Designing a minibinder for a cyanovirin-N domain protein from Hypocreales

The binder covers a surface of strands and loops on its target, a cyanovirin-N domain-containing protein from Hypocreales. Here prolines and aromatic rings lie beside polar side chains and exposed backbone. The 69-residue minibinder meets them with its third and fourth helices.

Target sequence: MAIRTAVILSLIGSTFAQISRSCVDIALDSATNVLSAKCTPADHSAAVPTSLDLNLCIGYDGTQLTATRPGNFGTSCSGCSLYTGPDPWYSTEVYWISCTCTGQSAASTINLEVASAHQYITNNNGKLTC

Starting binder: MTLLERVKELDPALYDRVIDLAANGTEREFAQELLSMAQKVHSSGEFTEEEWVEIFEEFKEIRREALAQ

This is the structural model for those sequences.
Amino acid sequence: MAIRTAVILSLIGSTFAQISRSCVDIALDSATNVLSAKCTPADHSAAVPTSLDLNLCIGYDGTQLTATRPGNFGTSCSGCSLYTGPDPWYSTEVYWISCTCTGQSAASTINLEVASAHQYITNNNGKLTC
Amino acid sequence: MTLLERVKELDPALYDRVIDLAANGTEREFAQELLSMAQKVHSSGEFTEEEWVEIFEEFKEIRREALAQ
Repeated sequence: MAIRTAVILSLIGSTFAQISRSCVDIALDSATNVLSAKCTPADHSAAVPTSLDLNLCIGYDGTQLTATRPGNFGTSCSGCSLYTGPDPWYSTEVYWISCTCTGQSAASTINLEVASAHQYITNNNGKLTC
Repeated sequence: MTLLERVKELDPALYDRVIDLAANGTEREFAQELLSMAQKVHSSGEFTEEEWVEIFEEFKEIRREALAQ
């Protein structure tokens, strides 16, 4: 009688791609709008430095920051700072930016990690991508 | 005044769109407008983080109830 051993497969996927979960030293250069971090690759080796020009990811429609690729928000917005706050879908602490944008006296904000209930700026095998 | 009434006063047109999409929209449509509302709520400076969480849970509950019909 043959005994078969079941192989337990671990599914590691979309939660590891979340930058708040898989990256450290996350910082924004407000002069350039470059996001930098050290992100753990998919094989779980040591975290590696990576950067992303947020102008490739974020736009401004005249009233709000938008997830637009490329968006070139830096032509309309300045004084951006990085902060954390709850995501509206998952209620987890995620990264946001707050900027001063043309035509607005109040700050303009956008969630970096989630757009339209989907992951947005992610860690793709150690590389920040949108 | 309730939290959602305060949110409605902040941007009545956006509020009405989010409510409509909670009942009638696709997941993508609802998520896009809920994100716009979250950005408005954050930018207003009128709410705490605990209030943000409660506001967005209330919108999602409205959708869950509508989808259960």

All structures and rankings here are computed predictions, and none comes from an experiment. Each mutant is made from the best design so far and compared with it.

1. What does E49K do in helix 4, where the binder's Glu49 rests against target Pro86, close to Glu93? Result: The mutant ranks higher, and E49K is carried forward. Lys49 keeps the proline contact, forms a salt bridge with Glu93 and hydrogen-bonds to the backbone of target Thr84. Relief of the repulsion between two acids probably contributes.

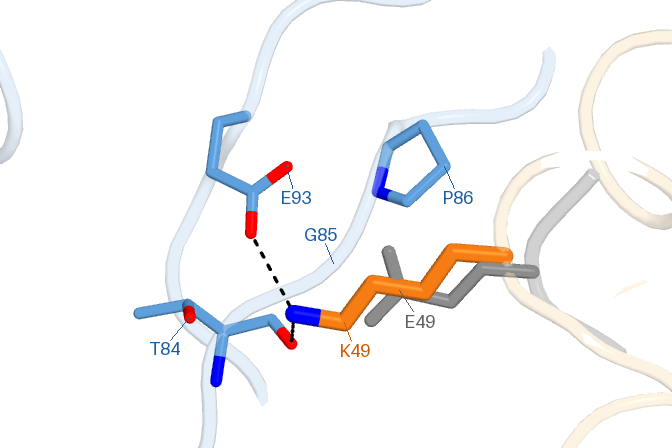
E49K beside target Thr84, Pro86 and Glu93, with the old side chain gray, the new one orange and target residues blue. The close-ups each come from a single predicted structure, whose polar contacts are dashed; the text counts only contacts that most of the models share.

2. The binder's Gln32, in helix 3, only grazes target Ser116. How does Q32L fare? Result: It ranks far lower, with no reliable placement on the target. So slight an original contact does not explain the drop.

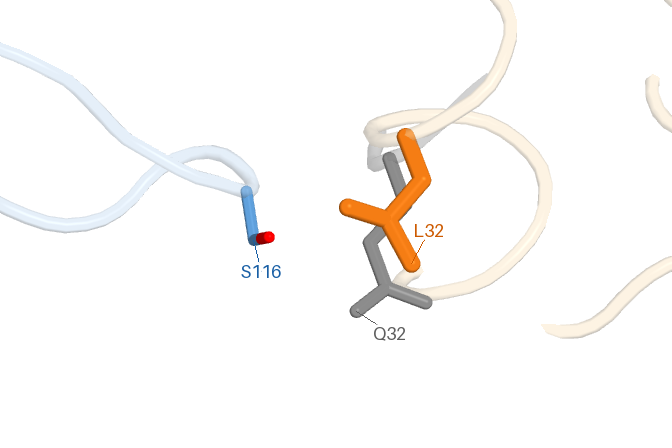
Q32L with target Ser116.

3. What happens with V53W, at a helix 4 valine that lies against target Pro86? Result: This mutant ranks far lower, and its position on the target is uncertain. The bulky indole may not fit the space beside the proline.

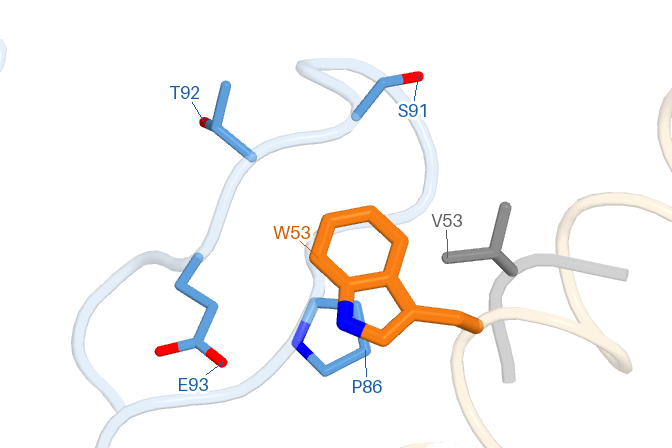
V53W with target Pro86, Ser91 and Glu93.

4. How does K49W compare, given the binder lysine's contacts with target Thr84, Pro86 and Glu93? Result: The ranking is about level, so lysine stays. The binder shifts, and Trp49 lies against target Gly85, Pro86 and Trp96, while binder Ser43 gains hydrogen bonds to target Thr109. These contacts may make up for the lost salt bridge.

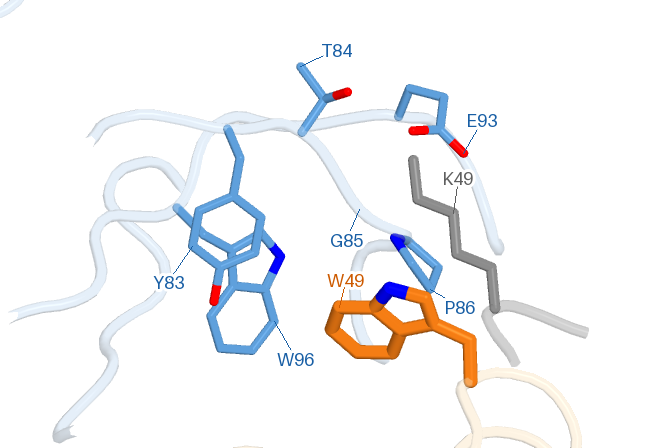
K49W with target Gly85, Pro86, Glu93 and Trp96.

5. Binder Arg28, in helix 3, brushes target Ser116, while binder Lys49 pairs with target Glu93. What follows from R28Q and K49D together? Result: The pair ranks far lower and yields no dependable complex. Aspartate may repel Glu93, but the effects of the two substitutions cannot be separated.

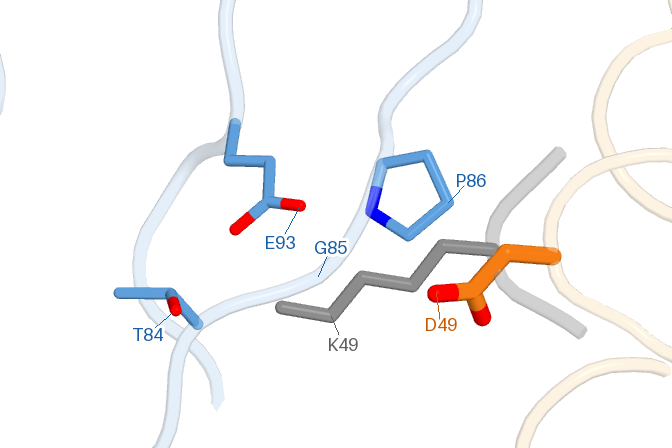
K49D with target Thr84, Pro86 and Glu93.

6. What about Q39M, at a helix 3 glutamine that hydrogen-bonds to the backbone of target Leu65 and Thr109? Result: Methionine ranks lower, leaving the binder's placement in doubt. Its side chain has similar reach but lacks the amide, which these backbone groups probably need as a partner.

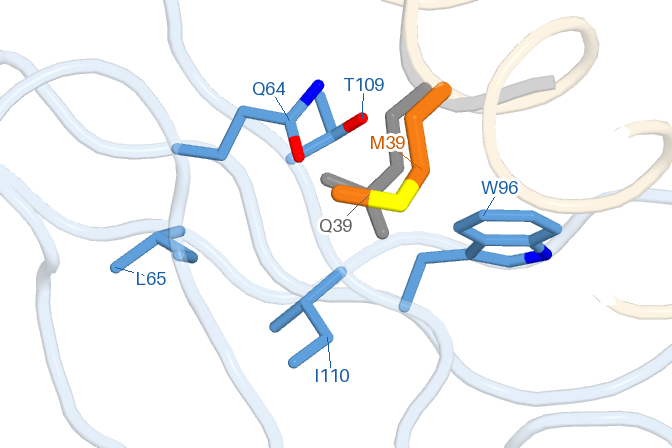
Q39M with target Leu65, Thr109 and Ile110.

7. Binder Leu35, in helix 3, sits against target Pro88, Trp96 and Ala115. What is the effect of L35K? Result: The design ranks lower. Lys35 makes only glancing contact with target Ala115 and Ser116, suggesting that a flexible, charged side chain is a poor match for these rings.

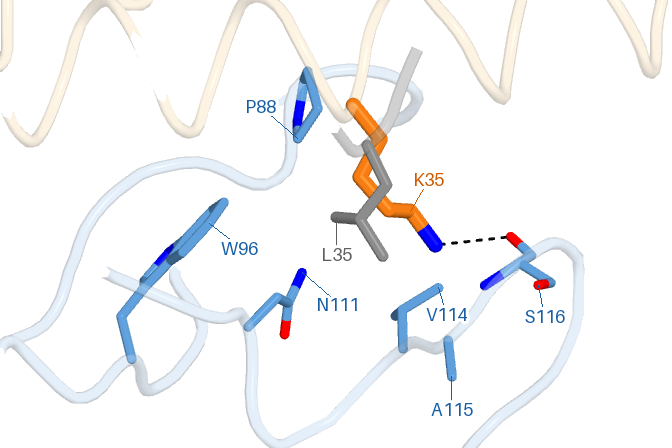
L35K with target Pro88, Trp96, Ala115 and Ser116.

8. How do R28D and Q32A fare together, replacing two binder residues that only skim target Ser116? Result: The double mutant ranks higher, and both substitutions are kept. Asp28 hydrogen-bonds to target His118, Ala32 remains at the fringe of Ser116, and binder Ser36 adds a hydrogen bond to target Gln64. The new bonds may help, as may alanine's preference for helices, but neither substitution can be credited alone.

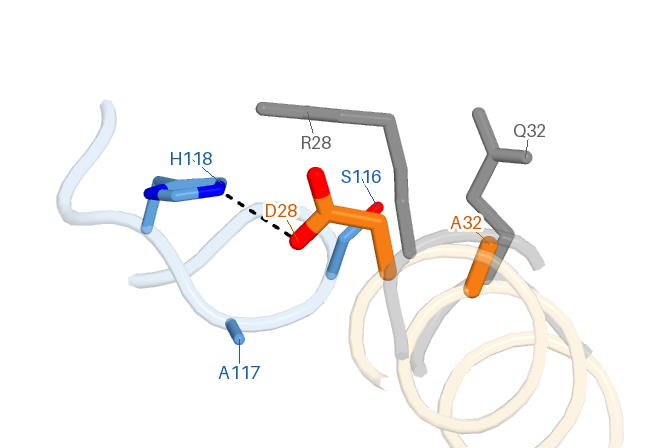
R28D and Q32A with target Ser116, Ala117 and His118.

9. Binder Gln39 bonds to target Leu65 and Thr109 and also touches Ile110. What does Q39T change? Result: It ranks lower. Thr39 scarcely reaches target Trp96 and Thr109, and binder Asp28 loses its bond to target His118. Although polar, threonine seems too short to span the gap to the target backbone.

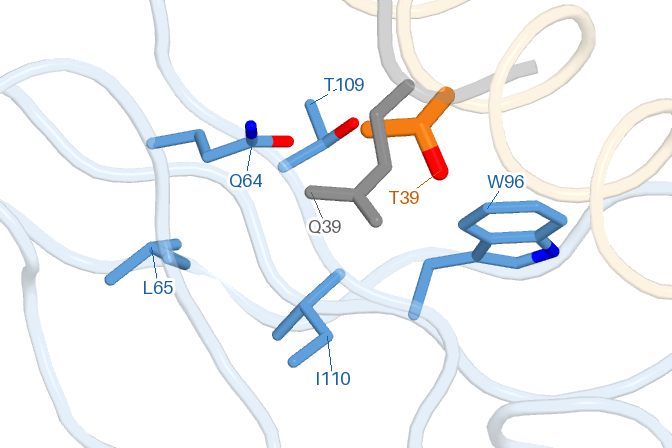
Q39T with target Leu65, Trp96 and Thr109.

10. What comes of L35V, where the binder's leucine leans on target Pro88 and Trp96? Result: Valine ranks lower than leucine. It touches target Ser116 instead of the two rings, and the bond from binder Asp28 to target His118 disappears. Hydrophobic character without enough reach appears insufficient here.

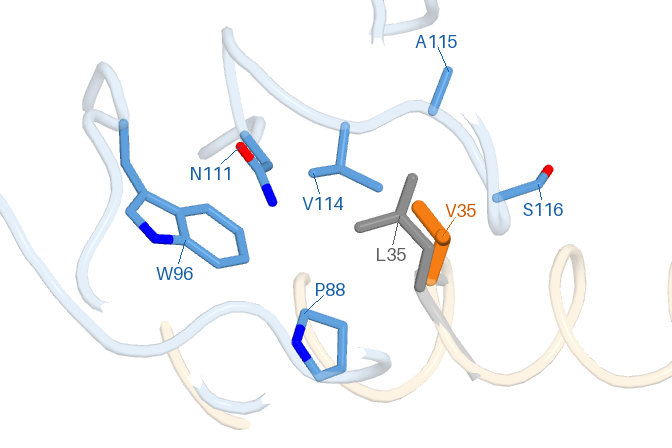
L35V with target Pro88, Trp96 and Ser116.

11. How does Q39V do in place of the glutamine that links the binder to target Leu65 and Thr109? Result: The mutant ranks far lower. Val39 makes only faint contact with target Trp96 and Thr109, and binder Ser36 loses its hydrogen bonds to target Gln64. A side chain both short and nonpolar probably loosens this whole polar patch.

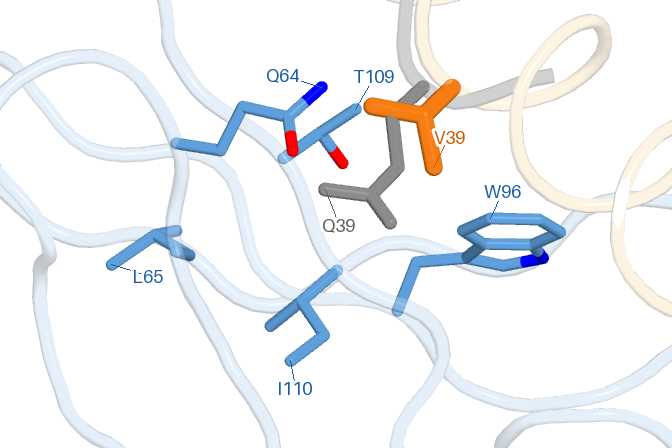
Q39V with target Gln64, Leu65, Trp96 and Thr109.

12. Binder Lys49 hydrogen-bonds to target Thr84 and pairs with Glu93. Where does K49L land? Result: It ranks far lower, and no trustworthy arrangement emerges. Leucine cannot make lysine's polar contacts and may lack the broad surface with which tryptophan seems to compensate.

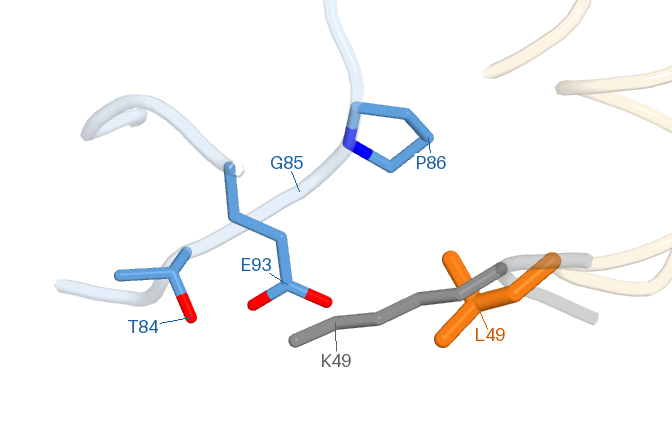
K49L with target Thr84, Pro86 and Glu93.

13. What does K40Y do at a helix 3 lysine that lies just within reach of target Gln64? Result: Tyrosine here ranks far lower. It finds no consistent partner on the target, and the contacts leave the size of the fall unexplained.

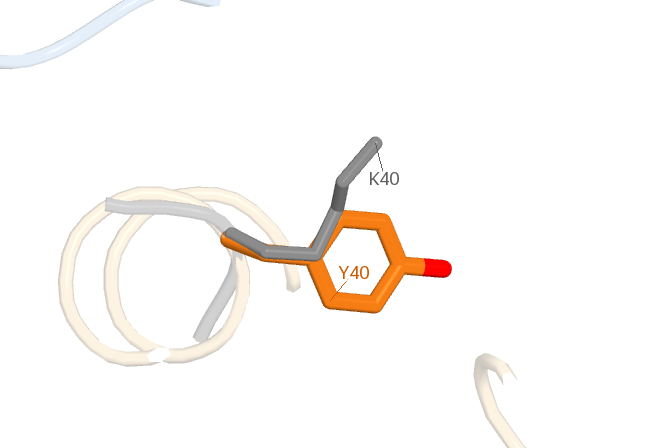
K40Y, with no target residue near enough to be drawn.

14. In helix 3, binder Glu27 touches target Trp89, and binder Ala31 nestles among target Trp89, Ser116 and Ala117. What if E27G and A31Q are combined? Result: Together they rank far lower. Gly27 has no lasting contact, Gln31 keeps only Trp89, and hydrogen bonds to target His118, Gln64 and Ala107 are lost elsewhere. Glycine may weaken the helix, glutamine may crowd a tight spot, or both.

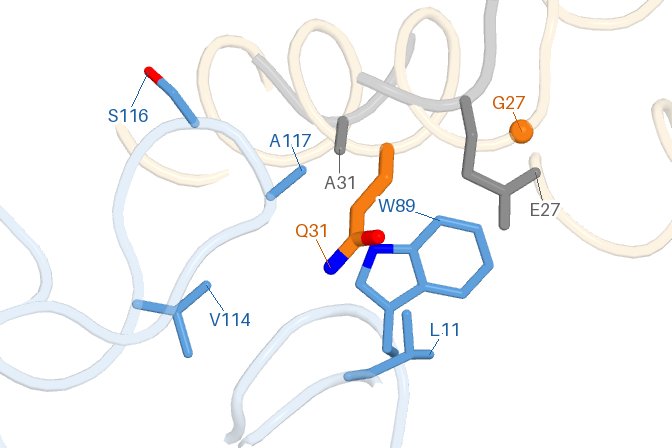
E27G and A31Q with target Trp89, Ser116 and Ala117.

15. How does A38T affect the design, at a helix 3 alanine set against target Pro88? Result: The mutant ranks far lower and cannot be placed with confidence. A branched side chain may be too large where the helix approaches the proline so closely.

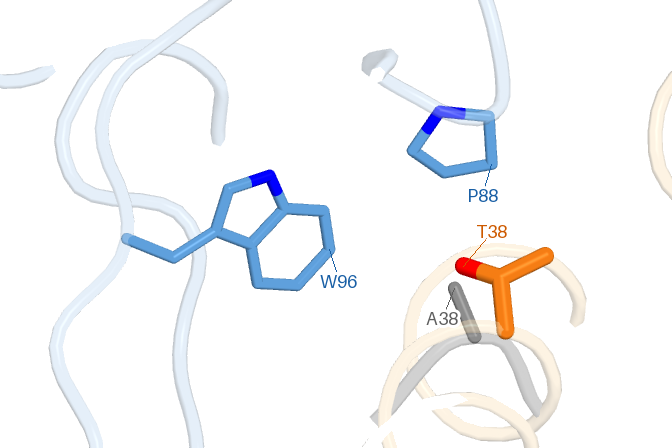
A38T laid onto the earlier design's pose, with target Pro88 and Trp96.

16. What happens with L35Y, replacing the binder leucine that contacts target Pro88 and Trp96? Result: It ranks far higher and is kept. Tyr35 hydrogen-bonds to target Asp87 and lies against that residue, Pro88, Trp89, Val114, Ser116 and Ala117. Binder Ser43 gains a bond to target Thr109, although binder Asp28 loses its bond to target His118. The ring probably fills the space between two target loops, with its hydroxyl as an anchor.

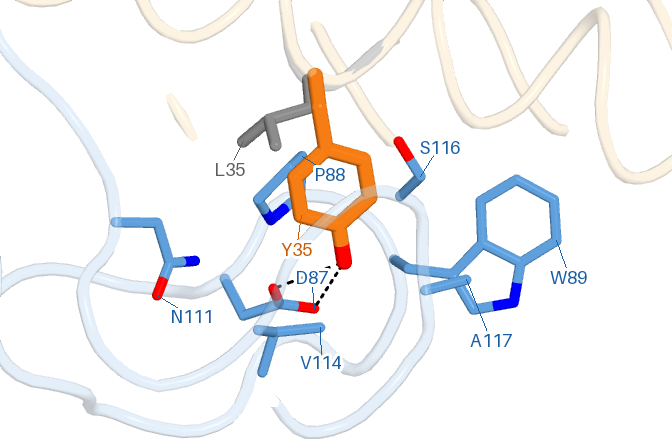
L35Y with target Asp87, Pro88, Trp89, Val114, Ser116 and Ala117.

The best design overall carries R28D, Q32A, L35Y and E49K. It ranks far higher than the start, and its interface is predicted with confidence.

Final binder: MTLLERVKELDPALYDRVIDLAANGTEDEFAAELYSMAQKVHSSGEFTKEEWVEIFEEFKEIRREALAQ

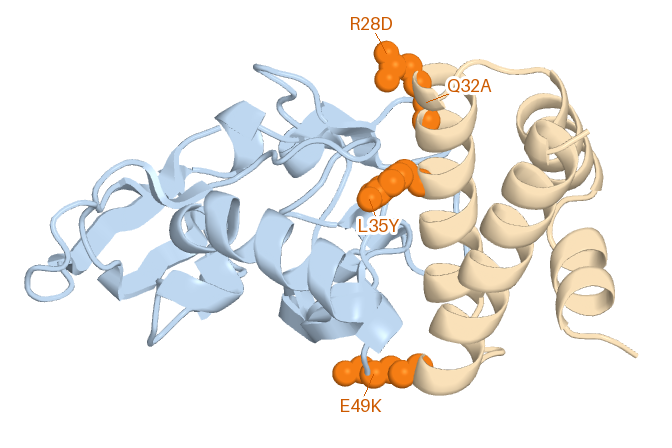
The final complex, with the target pale blue, the binder pale orange and side chains that differ from the start as orange spheres.

What does this target want from a binder? The predictions favor close coverage of its Pro86, Pro88 and Trp89. Binder Trp52 and Val53 cover the first, Ala38 and Phe56 the second, and Glu27, Phe30, Ala31 and Leu34 the third. At binder position 35, tyrosine is preferred, offering both a broad ring and a hydrogen bond.

Around this center, the predictions favor polar side chains that reach their partners. Binder Gln39 spans to the target backbone, supported by Ser36, His42 and Ser43 on the same helix. Binder Lys49 complements target Glu93, though tryptophan does about as well. Binder Asp28 and Ala32 are supported only as a pair.

The substitutions to avoid, by these predictions, are short or nonpolar residues at binder position 39, lysine or valine at 35, an acid or leucine at 49, and added bulk at 38 or 53. Q32L, K40Y and the pairing of E27G with A31Q are also disfavored.